# Side-chain swaps in a nanobody against a DUF2442 protein

The target was a DUF2442 domain-containing protein from Gammaproteobacteria.

Target sequence: MPTPIKWRVNAVEVVGHLSLLVTFNDGTQGRVTIAPQWLTGVFADLQQPDMFKAVFVEHGAVTWENGLDLDPKSMYDAIAAHGHYNIV

Starting nanobody, numbered sequentially along the chain: QVQLVESGGGLVQAGGSLRLSCAASGRTFGILVMAWFRQAPGKEREFVAAVLLEVFKRYADSVKGRFTISRDNAKNTVFLQMNSLKPEDTAVYYCAAKREPELSPDEGDYDYWGQGTQVTVSS

Co-folded model of the target and the binder:
């Protein structure tokens, strides 16, 4: 039972413009890139490098203080299948 | 026109779990955001969670860590997994949807609404 859920995120790093390197509990790792069209309204500030870099992991998910959260299972499935996840 | 139908509500003891479902039908192409709101007796309807596509999510602070929103775009269905339920979670839970890609906590930004499903958490 103490085995962590494999598809939850344990680390995140910014590796480029709107691009993250995400590491999951089972060691799976991949690049996630977000098309800017999805960062609108109160989330448009995340297109600024300083705001994007303020990313962290909370409850096994990639999170920003402004309340945006990325679904870990969706990222895990894409990265496990294709090595990356381009959210276009 | 879009119709939203919630299900899965009921009576549960504090600390328990429930899973709500909402199925969308009709002209569902172009619906980008689905969300859950709730309204307790005598209170204003409040935001619970929203999902854009399947990957971008937002939660009210009061449910973060306890509730999980998920969406199956192929079936036009959104779910709310509610864990560690408290009596203050007692409310009618409403499914909502819109075509704009903003994860908005404001009920006025949503175009389509279900009729709600009752969740009652007993102490």
């Amino acid at each position: 039972m103490p085995t962590p859920i494999k598809w939850r995120v344990n680390a995140v790093e910014v590796v480029g413009h709107l691009s993250l390197l995400v590491t999951f509990n089972d060691g799976t790792q991949g690049r996630v890139t977000i098309a800017p069209q999805w960062l609108t309204g109160v989330f448009a500030d995340l297109q600024q490098p300083d705001m994007f870099k303020a990313v962290f992991v909370e409850h096994g998910a990639v999170t920003w203080e402004n309340g945006l959260d990325l679904d870990p299972k969706s990222m895990y499935d894409a990265i496990a299948a294709h090595g990356h996840y381009n959210i276009v | 026109q879009v119709q939203l139908v919630e299900s899965g509500g009921g009576l549960v003891q504090a600390g328990g779990s429930l899973r709500l479902s909402c199925a969308a039908s009709g002209r569902t192409f172009g619906i980008l955001v689905m969300a859950w709101f709730r309204q307790a007796p005598g209170k204003e309807r409040e935001f619970v969670a929203a999902v854009l596509l399947e990957v971008f999510k937002r939660y009210a602070d009061s449910v973060k860590g306890r509730f999980t929103i998920s969406r199956d775009n192929a079936k036009n269905t959104v779910f709310l997994q509610m864990n560690s339920l408290k009596p203050e979670d007692t409310a009618v839970y409403y499914c909502a949807a819109k075509r704009e890609p903003e994860l908005s906590p404001d009920e006025g930004d949503y175009d389509y609404w279900g009729q709600g499903t009752q969740v009652t958490v007993s102490s």

All structures and binding outcomes here were predicted by computation, and none was measured.

## Design 1: L53->W

The binder with L53->W was predicted to underperform the baseline, the starting nanobody, by a wide margin. L53, in the CDR2 loop, had rested against the target's W38. With tryptophan in its place, the complex could not be modelled with confidence. Both side chains are hydrophobic, but the rigid indole may have needed more room than the site offered.

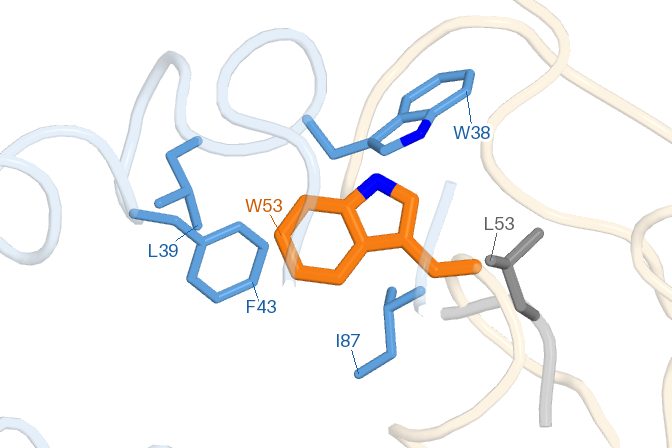
L53->W near target W38, L39, F43 and I87, with the old side chain in gray, the new one in orange and the target's residues in blue. Each close-up shows one of several predicted models, with close polar atoms joined by dashes; the text goes by what most predictions agree on, which may be fewer bonds.

## Design 2: L53->P

Predicted affinity after L53->P was greatly diminished versus the baseline. No reliable binding arrangement emerged, so leucine's contact with target W38 had no clear successor. Proline has a shorter reach, lacks a backbone NH and restricts the chain, any of which could have disturbed this part of CDR2.

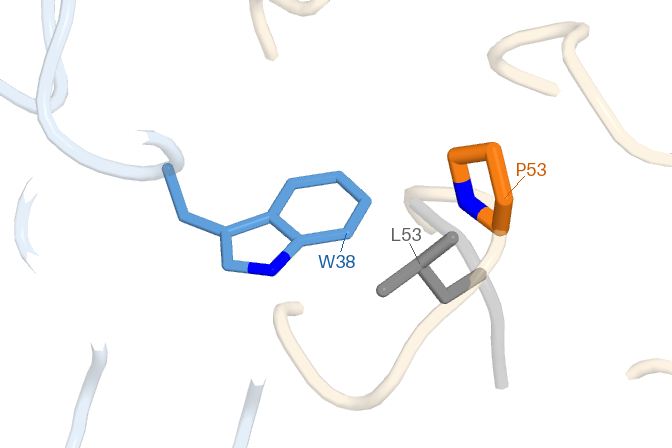
L53->P beside target W38.

## Design 3: L52->V

Edited by L52->V, the binder was expected to hold the target far less strongly. L52, also in CDR2, had leaned on target W38, and the valine variant could not be placed on the target with any certainty. Valine is a carbon shorter and branches next to the backbone, so even this conservative swap may have spoiled a close fit.

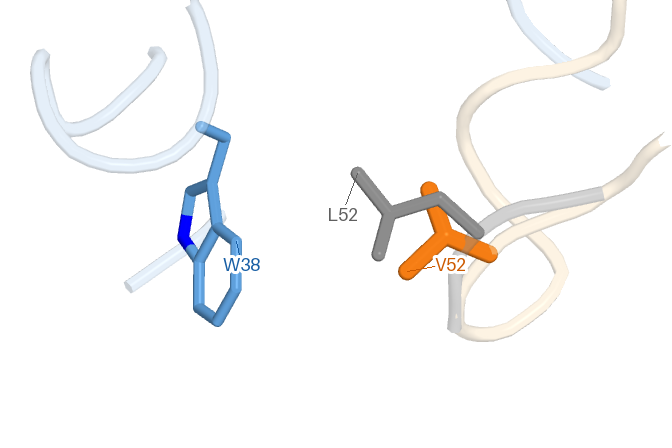
L52->V beside target W38, with the variant laid onto the earlier design's pose.

## Design 4: K57->N

In terms of predicted binding, K57->N was neither a gain nor a loss. In CDR2, K57 had made a backbone-to-backbone hydrogen bond with target D69, and it lay against target D71 and formed a salt bridge with it. Asparagine kept the backbone bond, touched both aspartates and replaced the salt bridge with a hydrogen bond. The positive charge therefore looked dispensable, though the baseline kept its lysine.

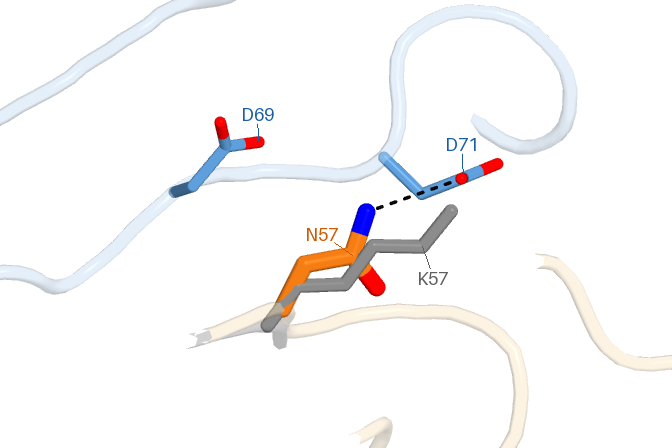
K57->N with target D69 and D71.

## Design 5: L52->I

Computed binding strength for the L52->I variant seemed lower than for the baseline. Isoleucine still met target W38, but the binder's R58 lost its contact with target F43. Leucine and isoleucine are the same size and differ in where they branch, which suggests that shape mattered at position 52 and could influence contacts farther along CDR2.

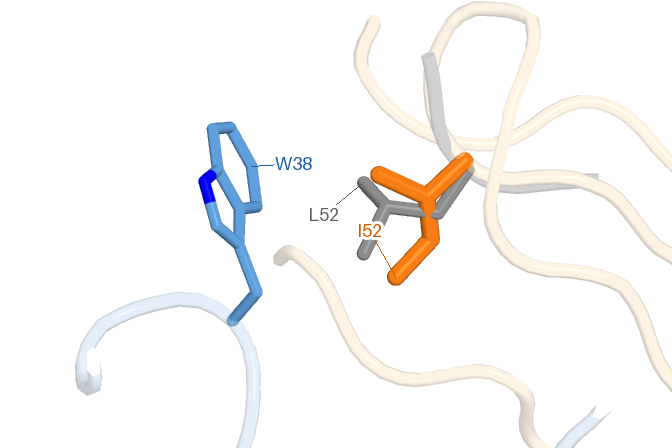
L52->I beside target W38.

## Design 6: V55->R and R58->I

Together, V55->R and R58->I seemed to hurt predicted binding badly. V55 had nestled against target L70, S74 and I87 while its backbone hydrogen-bonded to that of target D71, and R58 had lain against target F43. With both CDR2 residues changed, the model found no convincing complex. A long, charged arginine was plausibly a poor match for valine's largely nonpolar site, but the effects of the two swaps could not be separated.

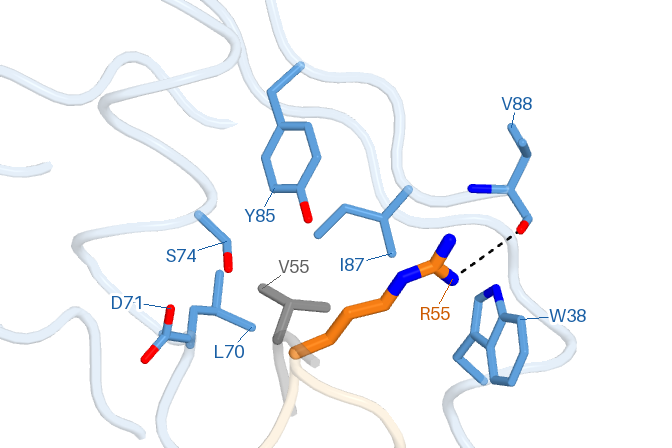
V55->R among target W38, L70, D71, S74, Y85, I87 and V88.

## Design 7: L103->Y

The binder with L103->Y roughly matched the baseline in predicted binding. L103, in CDR3, had made a hydrophobic contact with target F43, and tyrosine did the same. The site apparently had room for an aromatic ring but offered no extra reward for it. Leucine stayed in the baseline.

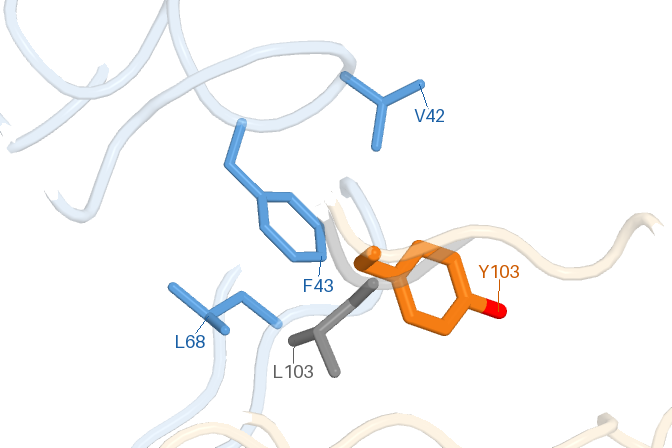
L103->Y near target V42, F43 and L68.

## Design 8: V55->S

With V55->S, predicted affinity fell far below that of the baseline. Valine had combined side-chain packing against target L70, S74 and I87 with a backbone bond to target D71, whereas the serine variant had no dependable placement. Serine can make the same backbone bond in principle, so the likelier problem was the loss of the methyl groups that had covered the target's nonpolar surface.

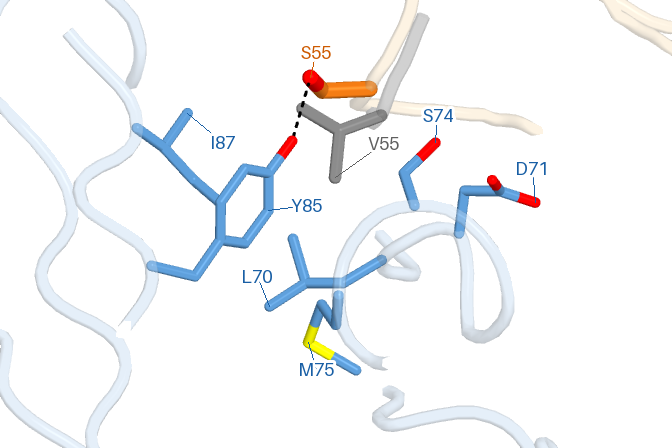
V55->S among target L70, D71, S74, M75, Y85 and I87.

## Design 9: L52->F

Given L52->F, the binder was expected to bind less strongly. Phenylalanine lay against target W38 just as leucine had, so the contacts alone did not explain the drop. With a smaller residue, an isomer and a larger ring all falling short, position 52 appeared to favor leucine's particular shape.

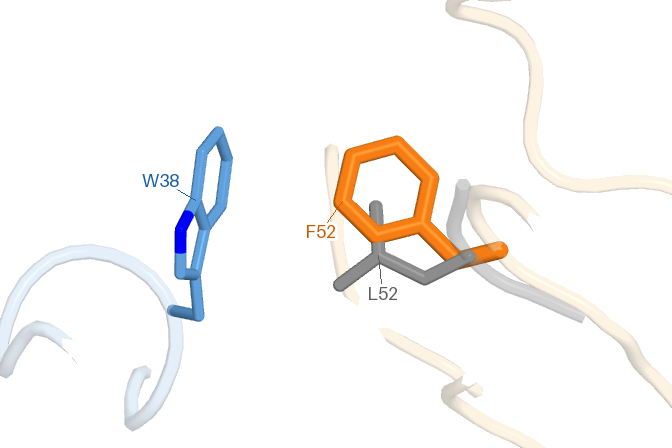
L52->F beside target W38.

## Design 10: P105->A

For predicted binding, P105->A was an improvement over the baseline. Neither proline nor alanine at this CDR3 position touched the target consistently, so direct contacts did not account for the gain. Removing proline's constraint on the backbone may have let the loop settle more comfortably. This design became the baseline.

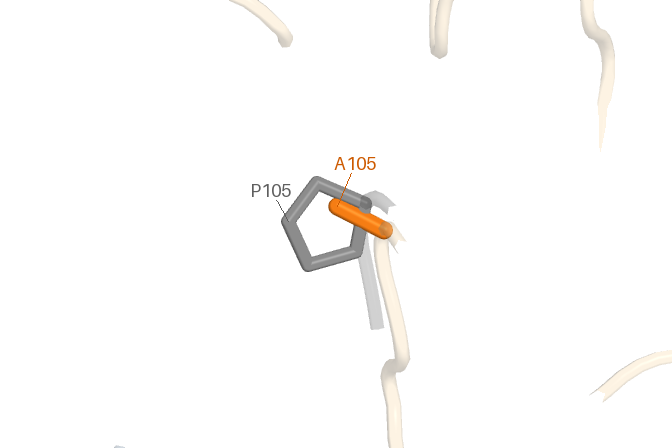
P105->A, with no target residue close enough to be drawn.

## Design 11: L53->M

The L53->M variant seemed weaker in modelled binding than the new baseline. Methionine preserved leucine's contact with target W38, and its flexibility may explain why it was less disruptive than tryptophan or proline had been. An unbranched chain, however, may have filled the space less snugly than leucine did.

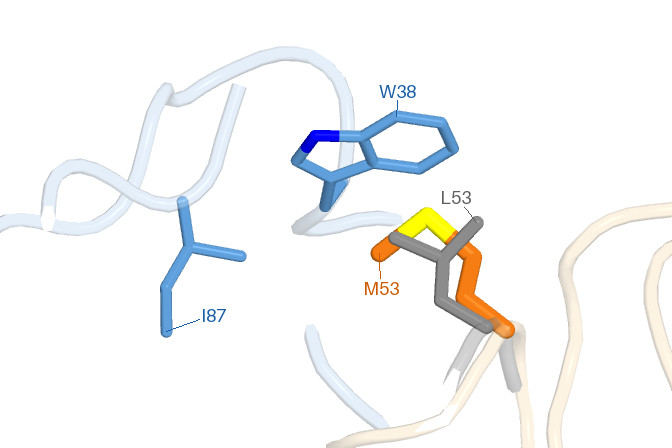
L53->M near target W38 and I87.

## Design 12: E54->K

The swap E54->K seemed not to matter for predicted binding. E54, in CDR2, had been linked to target S74 by a backbone hydrogen bond. Lysine only grazed target D71 and S74, and the binder's L52 lost its contact with target W38. The contacts did not show why these losses went unpunished, but the tolerated reversal suggested that charge mattered little at this position. The baseline kept E54.

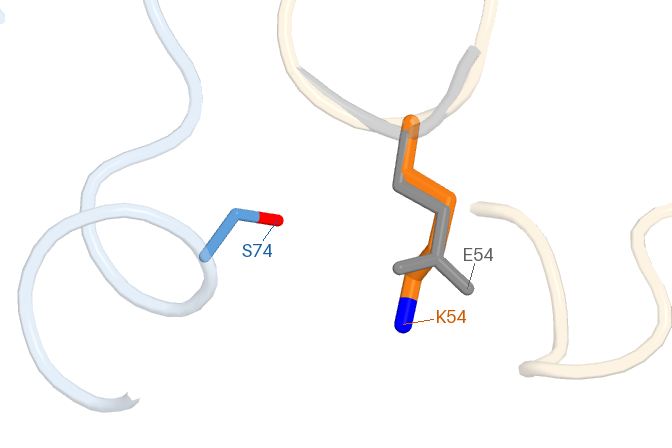
E54->K beside target S74.

## Design 13: L53->F

The binder with L53->F was predicted to fall far short of the baseline. Where leucine had sat against target W38, phenylalanine left the position of the whole binder uncertain. This echoed the tryptophan result: an aromatic partner for W38 looks attractive chemically, but position 53 apparently could not accommodate a rigid ring.

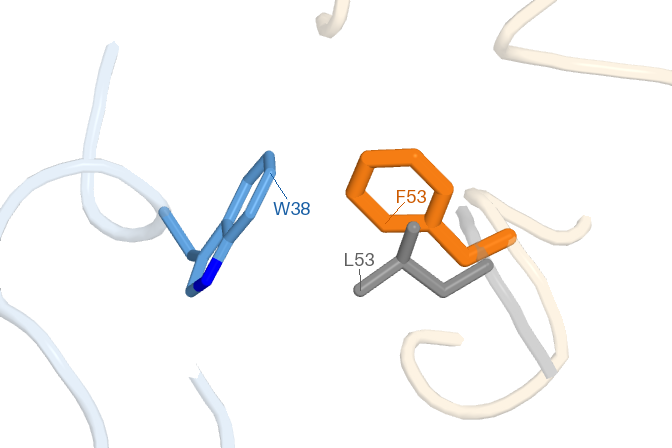
L53->F beside target W38.

## Design 14: K57->I

Predicted affinity with K57->I improved over the baseline. Isoleucine gave up the salt bridge to target D71 but retained the backbone bond to target D69 and the packing against both aspartates. Elsewhere, the binder's framework residue K64 gained a salt bridge with D69.

Lysine, asparagine and isoleucine all made the same backbone bond, so the advantage presumably lay elsewhere. Isoleucine favors an extended backbone, which may have suited pairing with the target strand that carries D69, and the new K64 salt bridge may also have helped. The swap joined P105->A in the baseline.

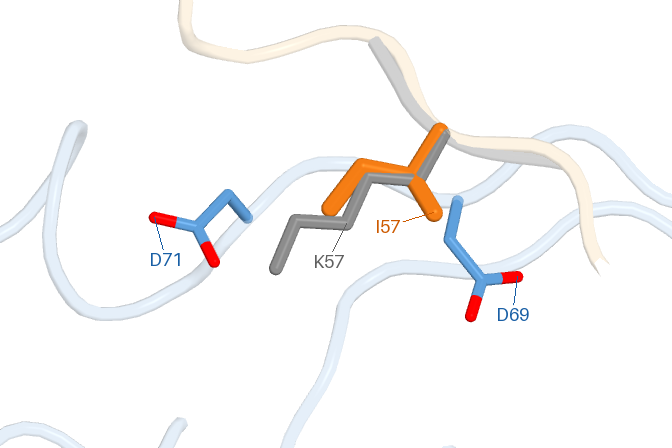
K57->I with target D69 and D71.

## Design 15: P101->Y

Once edited by P101->Y, the binder was expected to bind much less strongly. P101, in CDR3, had rested on target W38. Tyrosine touched both W38 and target T40, so the added contact gave no hint of the loss. This proline may have held the loop in a useful shape or offered a compact surface that tyrosine could not reproduce. Unlike P105, it lay directly against the target.

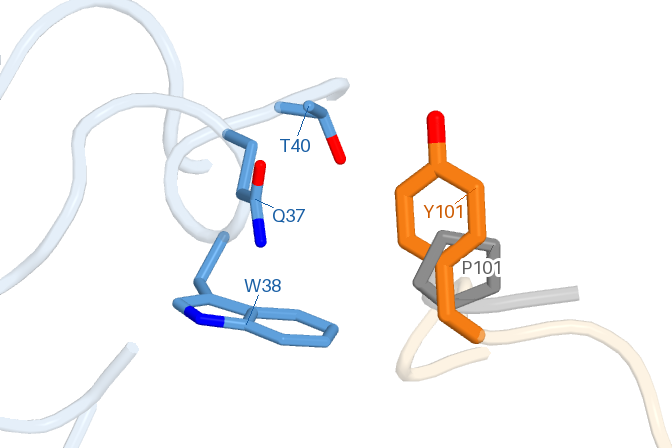
P101->Y near target Q37, W38 and T40.

## Design 16: L32->Y and F56->L

In terms of predicted binding, the pair L32->Y and F56->L was a step forward from the baseline. In CDR1, L32 had only brushed target W38, whereas tyrosine packed against it. In CDR2, F56 had reached target I34, W38, L68, L70 and I87, while the smaller leucine kept to W38 and L68. The binder's V55 also regained its packing against target S74.

Tyrosine may have covered more of the target's indole, and leucine may have eased crowding in the hydrophobic patch. Neither swap was tried alone, so the credit belonged to the pair, and both entered the baseline.

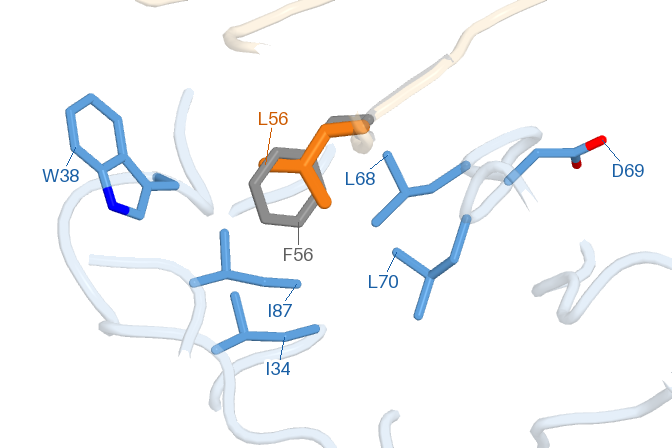
F56->L among target I34, W38, L68, D69, L70 and I87.

## Design 17: L103->N

Computed binding strength for the L103->N variant seemed far lower than for the baseline. Leucine had lain against target F43, but asparagine made no lasting contact with the target. A new contact between the binder's R58 and target V42 did not make up the difference. Since tyrosine had been tolerated here, position 103 probably needed a sizeable nonpolar surface, which a small polar amide lacks.

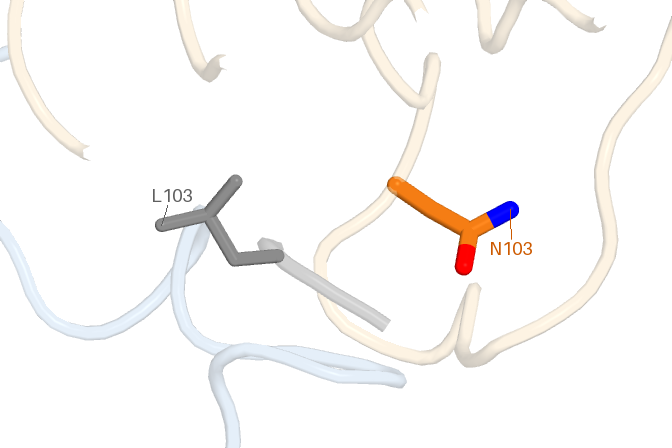
L103->N, with the old binder laid onto the new pose and no target residue close enough to be drawn.

## Design 18: I57->K and E102->D

Combined, I57->K and E102->D appeared to do heavy damage to predicted binding. Lysine kept isoleucine's contacts and restored the salt bridge to target D71. In CDR3, E102 had lain against target G41, whereas the shorter aspartate only skimmed target T40. The backbone bond from the binder's E54 to target S74 disappeared, as did the salt bridge from its K64 to target D69.

Undoing the earlier gain at position 57 probably contributed, but E102->D was never tried alone and its share remained unknown. Neither swap was kept.

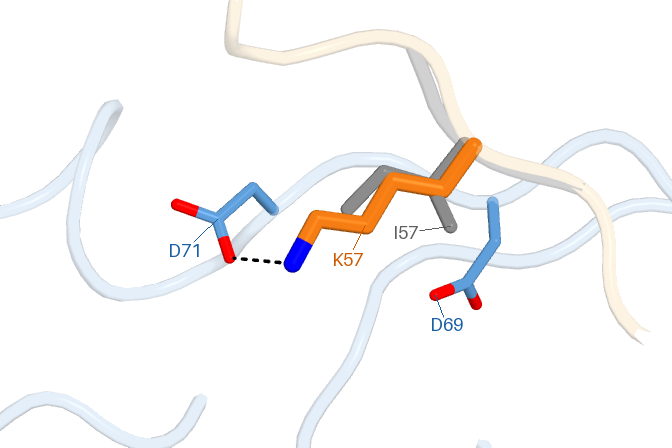
I57->K with target D69 and D71.

## The best design

Design 16 was the best overall. It carried L32->Y, F56->L, K57->I and P105->A, had a confidently modelled interface, and was predicted to bind far better than the starting nanobody.

Final sequence: QVQLVESGGGLVQAGGSLRLSCAASGRTFGIYVMAWFRQAPGKEREFVAAVLLEVLIRYADSVKGRFTISRDNAKNTVFLQMNSLKPEDTAVYYCAAKREPELSADEGDYDYWGQGTQVTVSS

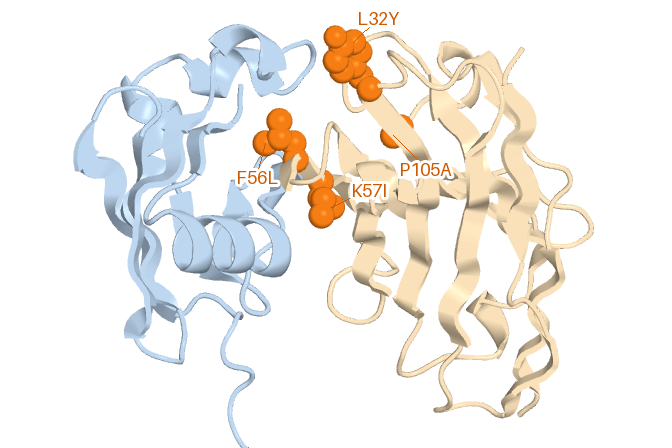
The whole final complex, with the target in pale blue, the binder in pale orange and the side chains that differ from the start as orange spheres.

## What this target wants from a binder

The predictions favored a closely fitted hydrophobic cluster around target W38, built from the binder's Y32, L52, L53, L56 and P101. Leucine beat every alternative tried at positions 52 and 53, and proline was strongly preferred to tyrosine at 101. Y32 and L56 were supported only as a pair.

They also favored backbone pairing between CDR2 and the target, with V55 bonded to target D71 and I57 to target D69. Position 55 appeared to need a compact nonpolar side chain against target L70, Y85 and I87. At position 57, isoleucine was preferred to lysine despite the acidic neighbors, while the binder's K64 supplied salt bridges to target E58 and D69.

Target F43 was covered by the binder's R58 and L103, and the predictions accepted either leucine or tyrosine at 103. Position 54 tolerated either charge, and alanine was favored over proline at 105, away from the target.

The changes to avoid, by these predictions, were aromatic rings at 52, 53 or 101, a shorter or differently branched residue at 52, proline or methionine at 53, and small polar residues at 55 or 103. The combinations V55->R with R58->I and I57->K with E102->D were also strongly disfavored. Overall, side-chain shape and a well-placed backbone appeared to count for more than added bulk or any single salt bridge.